How does an antibody grip a patch of phenylalanines and proline while also satisfying the charges around it? That is the problem posed by this site on a VapC family toxin, from a type II toxin-antitoxin system of Phyllobacteriaceae. All structures and binding outcomes here come from a structure prediction model, not from measurement.

Target: MIVDASAIVAFVMKEEGSGIYEPYLFSDTVPLFISAVNWWEVHARITRHDKPDVTRSLQFFQRGTRLKFVAVDKDQTNMAIEAFRRFGKGHHPAKLNLGDCFAYALAKVRNEPLLFKGNDFHHTDVRAAL

Starting antibody Fv: VH: QVQLQESGPGLVKPSETLSLTCTVSGFSNSDSMDHWVRQAPGKGLEWLGVIFGDVNTNYNTPFTSRLTISVDTSKNQFSLKLSSVTAADTAVYYCARRYLGSNLHWGQGTLVTVSS VL: EIVLTQSPDFQSVTPKEKVTITCRASQSIARGLHWYQQKPDQSPKLLIKHATTLLSGIPSRFSGSGSGTDFTLTINSLEAEDAATYYCQQWGPRPYTFGQGTKLEIK

Predicted structure:
């Protein structure tokens, strides 16, 4: 399973309805993978928020999950370029940004479902985990 | 071996706050998922809520306005407070703890009776 | 919310017989189903995790099968000590839910 930054941020920041992601985030049976780009994106959003309890929540998540980083390679980069051409901001209702394109790319290259919050990926051909 | 023991008053008056503590022994770790579950007499199991570490709580929908779960990591304890209790809150209350990659460890349960 | 429906609610069984308990989920939970045994005045005891994985120390007469929405707990040769209430539990989308229970009694 591939995770987008949006699902992790929803848990860490205690967003309304975020409980639906917990079984997937803390699964002990389904491996959870993230692009290095999306992990940077999580930290950038948490650093900007600058709240001690949010920082502790991220630390708990990092220790409490089986999250695995995936380095960006040429296949993912090419897929992310194509994702932006097809679904990118200014080109499509999905309005994928840089991070979204790499989350999409990792999910497509590995043929795995994507865990995310919101509606933008539903306008693409990526398989949703929820 | 992880062991959990519930403690608190066995009798609570209507409209008051039910308060229980779970003491964990045999292993100390702040990276746990701590649950409360109850069972009314002759009924099935009902999940009340969970706390992730000491920061994130998630409560079963009927309890969101009355339930508080908290952690004291220094004492390896976590607690349940259920406000404005009625006779319908009479149950055996179980605490349970899970670490990542482990099974859920259950306490022995404690009966709490809500009566005048 | 995921509703788990067990069948039967109650069964009176002869020792050494095969017992089958079913659990149906209101939507797919893949293999995210667990089976518990609860004896009177005791806490629930995990028997099987992830539909089919028998825990260490649990007798081999217990087995689990299924995925998606239909799950089965089987006791191949019932013993007197197996008289208990059995619950399925999903540990998927919240809230975490239990089936209503299946009570087994010895004839």
């Amino acid at each position: 399973m591939i995770v987008d930054a949006s699902a992790i941020v929803a848990f860490v920041m205690k967003e309304e309805g975020s409980g639906i992601y917990e079984p997937y985030l803390f699964s002990d049976t389904v491996p959870l993978f993230i692009s290095a780009v999306n992990w940077w994106e999580v930290h950038a959003r948490i650093t900007r928020h600058d709240k001690p309890d949010v920082t502790r929540s991220l630390q708990f998540f990092q220790r409490g999950t089986r999250l695995k980083f995936v380095a960006v390679d040429k296949d993912q980069t090419n897929m992310a370029i194509e994702a932006f051409r097809r679904f990118g901001k200014g080109h499509h209702p999905a309005k994928l940004n840089l991070g979204d394109c790499f989350a999409y790319a990792l999910a497509k290259v590995r043929n795995e479902p994507l865990l995310f919050k919101g509606n933008d990926f539903h306008h693409t051909d990526v398989r949703a985990a929820l | 071996q992880v062991q959990l023991q519930e403690s608190g008053p066995g009798l609570v008056k209507p409209s008051e706050t039910l308060s229980l503590t779970c003491t964990v022994s045999g292993f100390s770790n702040s990276d746990s998922m701590d649950h409360w579950v109850r069972q009314a007499p002759g009924k099935g199991l009902e999940w009340l809520g969970v706390i992730f570490g000491d920061v994130n709580t998630n409560y079963n929908t009927p309890f969101t306005s009355r339930l508080t779960i908290s952690v004291d990591t220094s004492k390896n304890q976590f607690s349940l407070k259920l406000s404005s209790v009625t006779a319908a809150d009479t149950a055996v209350y179980y605490c349970a703890r899970r670490y990542l990659g482990s099974n859920l460890h259950w306490g022995q349960g404690t009966l709490v009776t809500v009566s005048s | 919310e995921i509703v788990l429906t067990q069948s039967p609610d109650f069964q009176s069984v002869t020792p050494k017989e095969k017992v089958t308990i079913t659990c149906r989920a209101s939507q797919s939970i893949a293999r995210g189903l667990h089976w518990y045994q609860q004896k009177p005045d005791q806490s629930p005891k995990l028997l099987i995790k992830h539909a089919t994985t028998l825990l260490s120390g649990i007798p081999s007469r217990f087995s689990g099968s299924g995925s998606g929405t239909d799950f089965t707990l089987t006791i191949n040769s019932l013993e007197a000590e197996d008289a208990a209430t059995y619950y399925c539990q999903q540990w998927g989308p919240r809230p975490y839910t239990f089936g209503q229970g299946t009570k087994l009694e010895i004839k």

The prefixes H: and L: mark the antibody's heavy and light chains, and unprefixed residues belong to the target. Numbering is sequential along each chain. The baseline is the best design so far.

## Design 1: L:91 and L:92

Problem: What follows from W to Y at position L:91 plus G to E at position L:92, in CDR-L3?

Solution: Predicted binding is about the same, so the baseline stays. L:E92 packs against P23 and S27 and hydrogen-bonds to S27, while L:Y91 remains peripheral. H:V55 loses contact with R56, possibly offsetting the gain.

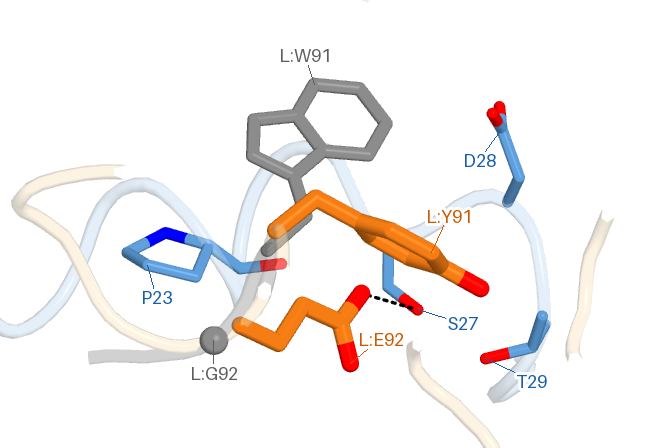
L:91 W to Y and L:92 G to E near P23, S27 and T29, with old side chains gray, new ones orange and target residues blue. In every panel, a dashed line is a polar contact in that particular model; the discussion ignores those that don't recur across predictions.

## Design 2: H:55

Problem: How does V to L at position H:55, in CDR-H2, fare?

Solution: The model finds binding about as likely, and valine stays. Valine rests against R56 and S57, with a backbone hydrogen bond to K14. With leucine, the antibody sits differently and this residue has no consistent contact.

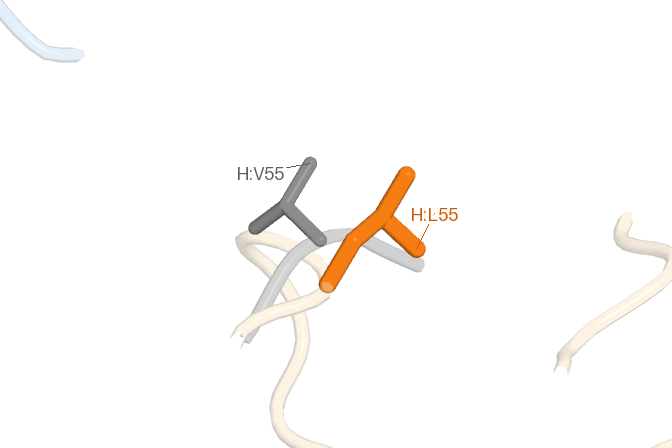
H:55 V to L, overlaid in the new pose, with no target residue close enough to draw.

## Design 3: H:55 and H:56

Problem: What about V to H at position H:55 with N to I at position H:56?

Solution: This design is far less likely to bind, by the model, which cannot place it reliably. H:N56 hydrogen-bonds to S57 and the F11 backbone, as an isoleucine side chain cannot. That may explain the drop, though histidine could share the blame.

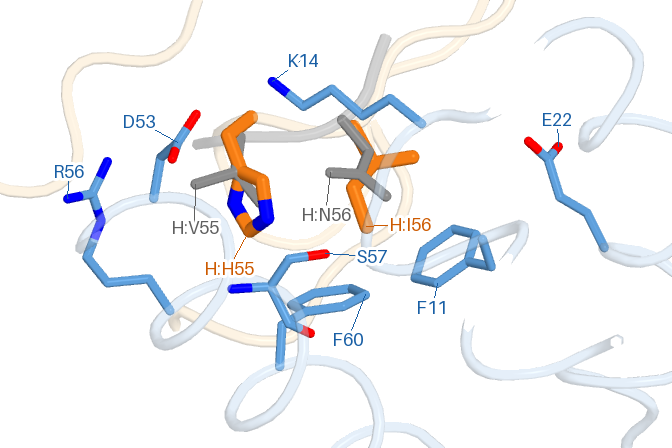
H:55 V to H and H:56 N to I, overlaid on the earlier pose near F11, K14, R56 and S57.

## Design 4: H:55 again

Problem: What does V to E at position H:55 do?

Solution: The predicted chance of binding hardly moves, and the baseline stands. As with leucine, the pose changes and valine's contacts go unreplaced, suggesting they are dispensable.

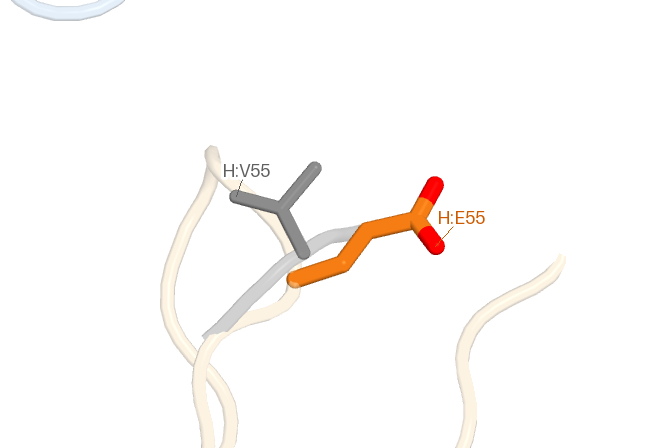
H:55 V to E, overlaid in the new pose, with no target residue within drawing range.

## Design 5: L:94

Problem: How does R to M at position L:94, in CDR-L3, turn out?

Solution: Binding becomes far less likely, by the model, with no dependable placement. Arginine lies against G19 and hydrogen-bonds to its backbone. Methionine is also long but lacks a side-chain donor, a plausible cause.

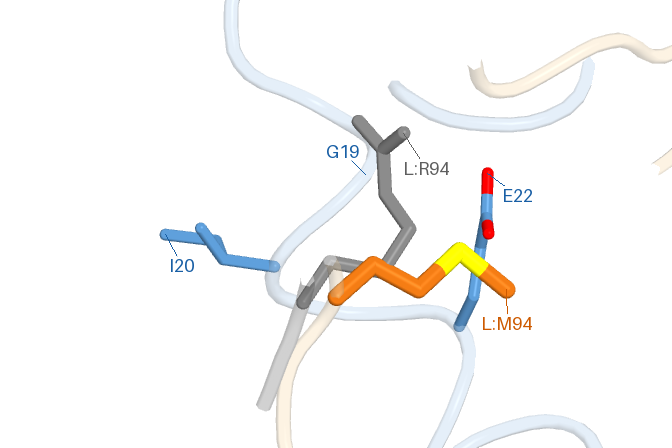
L:94 R to M, overlaid on the earlier pose beside G19, I20 and E22.

## Design 6: L:94 again

Problem: And R to Y at position L:94?

Solution: The model rates it level with the baseline, so arginine stays. Tyrosine keeps contact with G19 and hydrogen-bonds to E22. Hydrogen bonding therefore seems to matter more here than positive charge.

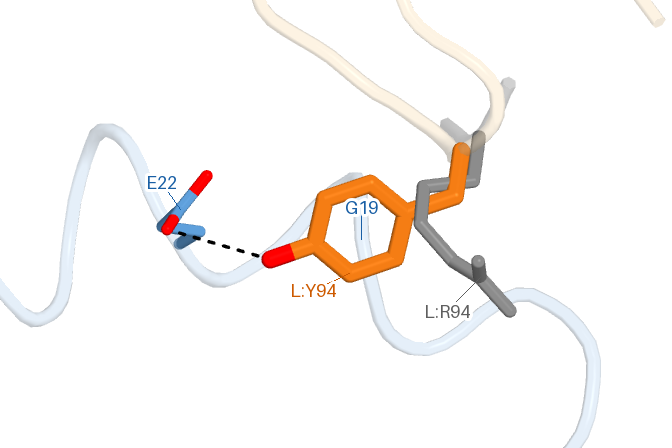
L:94 R to Y, overlaid in the new pose beside G19 and E22.

## Design 7: H:33 and H:101

Problem: What comes of M to I at position H:33, in CDR-H1, with G to Q at position H:101, in CDR-H3?

Solution: The design is more likely to bind, by the model, and becomes the baseline. Isoleucine meets F26 as methionine does, and glutamine only grazes R66. Elsewhere, L:H50 gains a hydrogen bond to T29 and H:L100 loses T65. These contacts do not clearly explain the gain, and neither mutation can claim it alone.

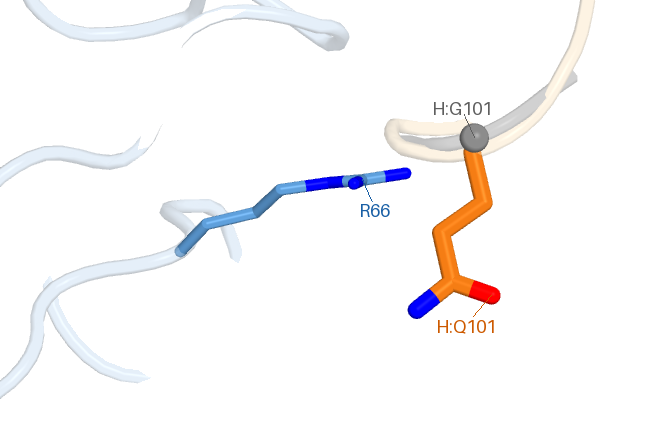
H:101 G to Q beside R66.

## Design 8: L:32

Problem: What is the effect of G to H at position L:32, in CDR-L1?

Solution: The model makes binding more likely, and histidine joins the baseline. Where glycine has no lasting contact, the ring lies against P23 and Y24 and hydrogen-bonds to Y24. Covering this surface with a polar ring probably helps. Nearby, L:R94 gains a salt bridge to E22, while hydrogen bonds from H:N58 to E22 and L:H50 to T29 disappear.

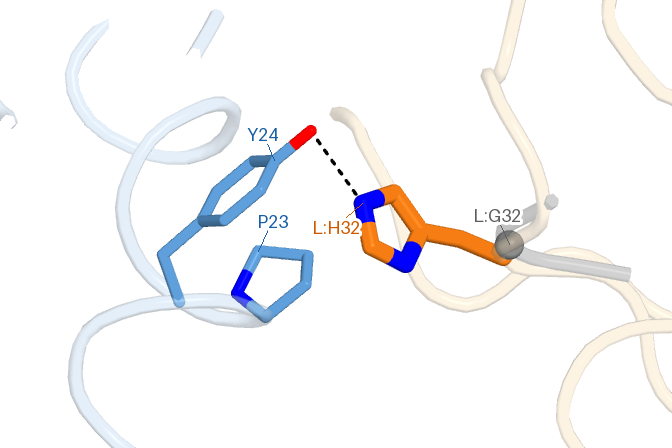
L:32 G to H, overlaid in the new pose beside P23 and Y24.

## Design 9: H:33, L:32 and L:91

Problem: How do I to L at position H:33, H to F at position L:32 and W to Y at position L:91 combine?

Solution: Together they make binding far less likely, by the model. Leucine keeps F60 but loses F26, phenylalanine keeps its packing but cannot hydrogen-bond to Y24, and tyrosine only brushes P23, where tryptophan now packs. L:H50 also loses its bond to D28. Several conservative changes may be adding up.

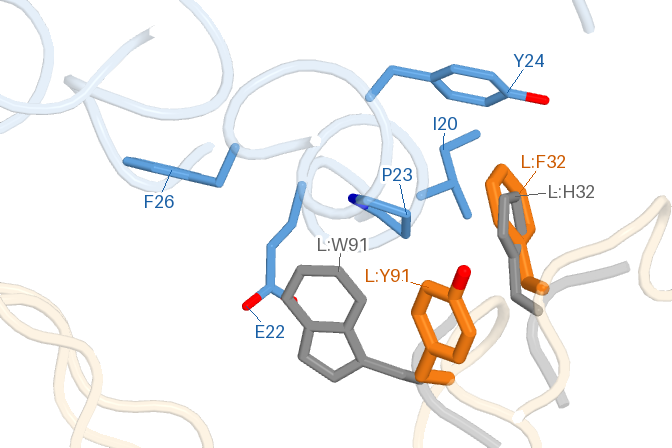
L:32 H to F and L:91 W to Y near P23, Y24 and F26.

## Design 10: H:98 and L:93

Problem: What happens with R to D at position H:98, in CDR-H3, and P to L at position L:93, in CDR-L3?

Solution: The modelled likelihood of binding falls sharply, and the pose is uncertain. Arginine contacts F26 and donates a hydrogen bond to its backbone. Aspartate cannot replace that bond and may repel D28. Proline only skims I20, but its loss could reshape the loop.

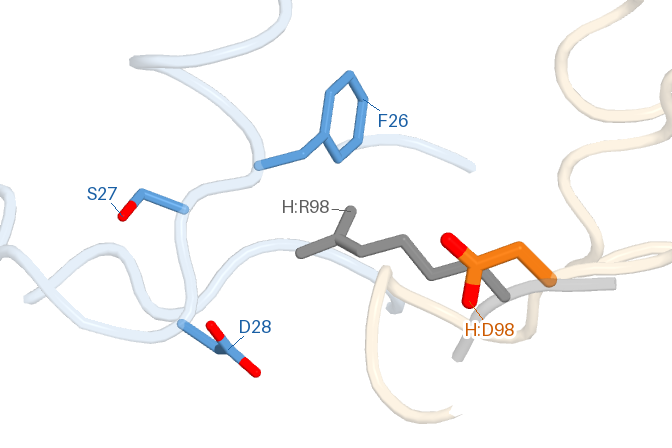
H:98 R to D near F26, S27 and D28.

## Design 11: H:53, H:54 and L:49

Problem: What about G to V at position H:53 and D to Y at position H:54, in CDR-H2, with K to S at framework position L:49?

Solution: By the model, this design is far less likely to bind, and no trustworthy pose emerges. The mutations remove the charges behind the salt bridges from H:D54 to R56 and L:K49 to D28. Valine might also crowd F60. Their effects cannot be separated.

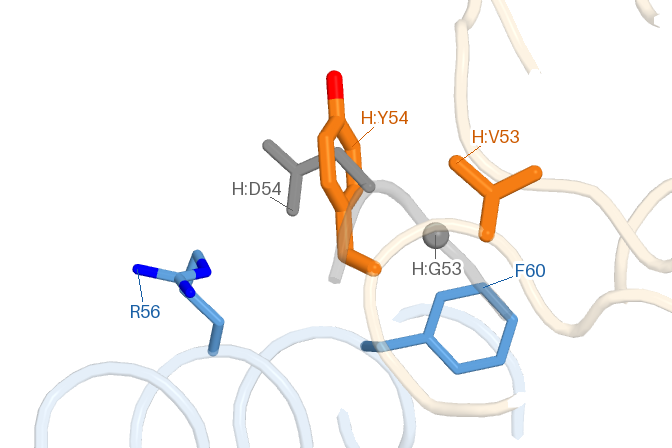
H:53 G to V and H:54 D to Y near R56 and F60.

## Design 12: H:56, H:58 and H:100

Problem: Where do N to Q at position H:56, N to H at position H:58 and L to I at position H:100 lead?

Solution: Binding is more likely, by the model, and all three enter the baseline. In CDR-H2, H:Q56 preserves the hydrogen bonds to F11 and S57, while H:H58 only grazes K14 and E22. In CDR-H3, H:I100 adds F26 and T65 to leucine's G64 contact. H:V55 also trades D53 for F60. Better nonpolar packing may be responsible, though no mutation is tested alone.

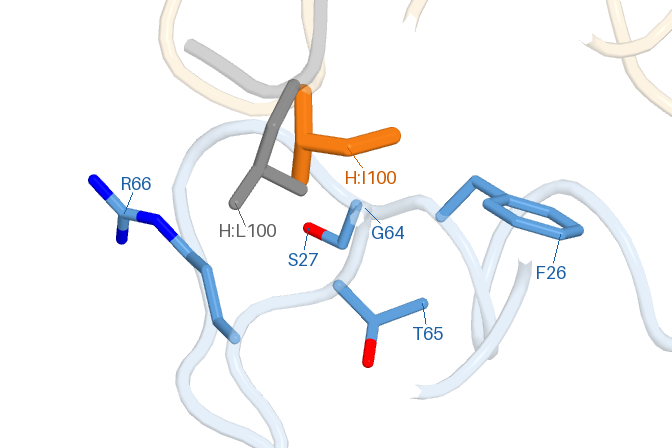
H:100 L to I near F26, G64 and T65.

## Design 13: H:98 and L:50

Problem: How does R to L at position H:98 fare alongside H to S at position L:50, in CDR-L2?

Solution: The pair leaves the antibody less likely to bind, by the model. Neither new residue holds a contact, so hydrogen bonds to the F26 backbone and D28 vanish. A new bond from H:Q101 to the T65 backbone apparently cannot compensate.

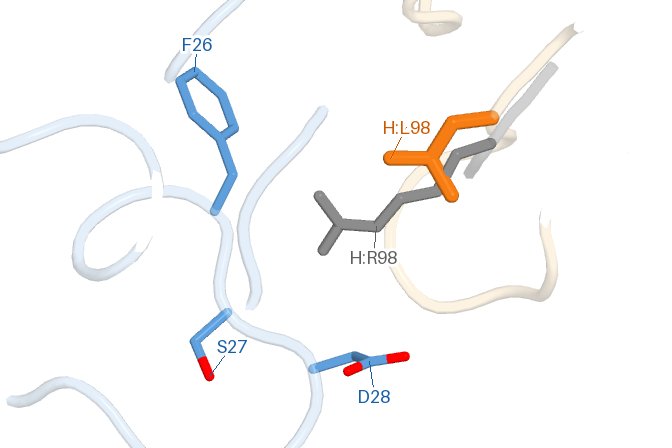
H:98 R to L near F26, S27 and D28.

## Design 14: H:31

Problem: What does D to L at position H:31, in CDR-H1, change?

Solution: Predicted binding is essentially unchanged, and aspartate stays. Leucine gives up the R63 salt bridge but still leans on R63 and adds G64, perhaps an even trade.

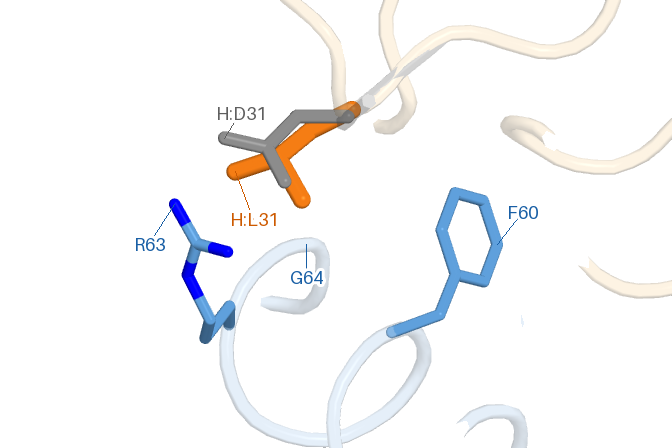
H:31 D to L near F60, R63 and G64.

## Design 15: L:91, L:92 and L:94

Problem: What results from W to Y at position L:91, G to Q at position L:92 and R to L at position L:94?

Solution: The model judges binding far less likely. The new side chains pack against G19, P23 and Y24, but the E22 salt bridge goes, as do hydrogen bonds from L:H32 to Y24 and L:H50 to D28. Extra packing seems a poor substitute for these polar contacts.

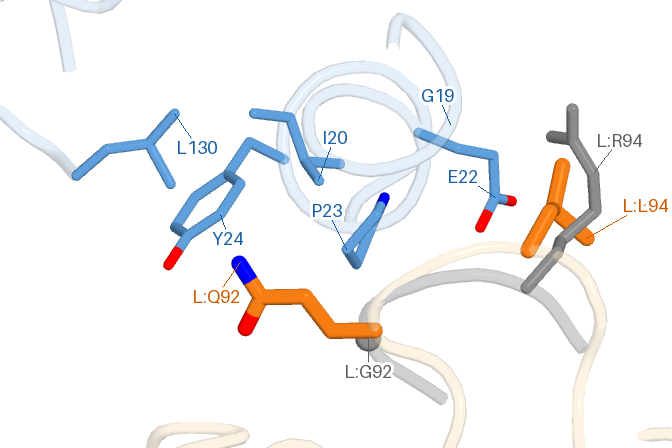
L:92 G to Q and L:94 R to L near G19, E22, P23 and Y24.

## What the predictions favor

Design 12 is the best overall, carrying the mutations from designs 7 and 8 along with its own. By the model, it is far more likely to bind than the start, and its interface is confidently predicted.

Final antibody Fv: VH: QVQLQESGPGLVKPSETLSLTCTVSGFSNSDSIDHWVRQAPGKGLEWLGVIFGDVQTHYNTPFTSRLTISVDTSKNQFSLKLSSVTAADTAVYYCARRYIQSNLHWGQGTLVTVSS VL: EIVLTQSPDFQSVTPKEKVTITCRASQSIARHLHWYQQKPDQSPKLLIKHATTLLSGIPSRFSGSGSGTDFTLTINSLEAEDAATYYCQQWGPRPYTFGQGTKLEIK

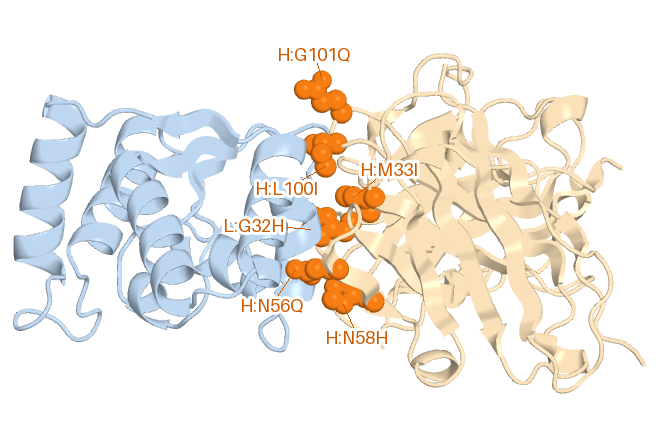
The final complex, with the target pale blue, the antibody pale orange and side chains that differ from the start as orange spheres.

The predictions favor nonpolar cover for the target's phenylalanines: aromatic H:F52 against F11, F26 and F60, with isoleucines at H:33 and H:100 against F26. At L:32 they favor a ring that can hydrogen-bond to Y24, and histidine there is the only gain traced to a single mutation.

Around that core, they favor an amide at H:56 for F11 and S57, arginine at H:98 for the F26 backbone, and a donor such as arginine or tyrosine at L:94 for E22. H:D54 pairs with R56, and L:K49 and L:H50 with D28. Apart from L:94, the evidence for these polar positions comes from combined mutations.

H:31 and H:55 tolerate the single substitutions tried, without predicted benefit. The pattern to avoid is stripping hydrogen-bonding groups or complementary charges from the other polar positions, even in exchange for more packing.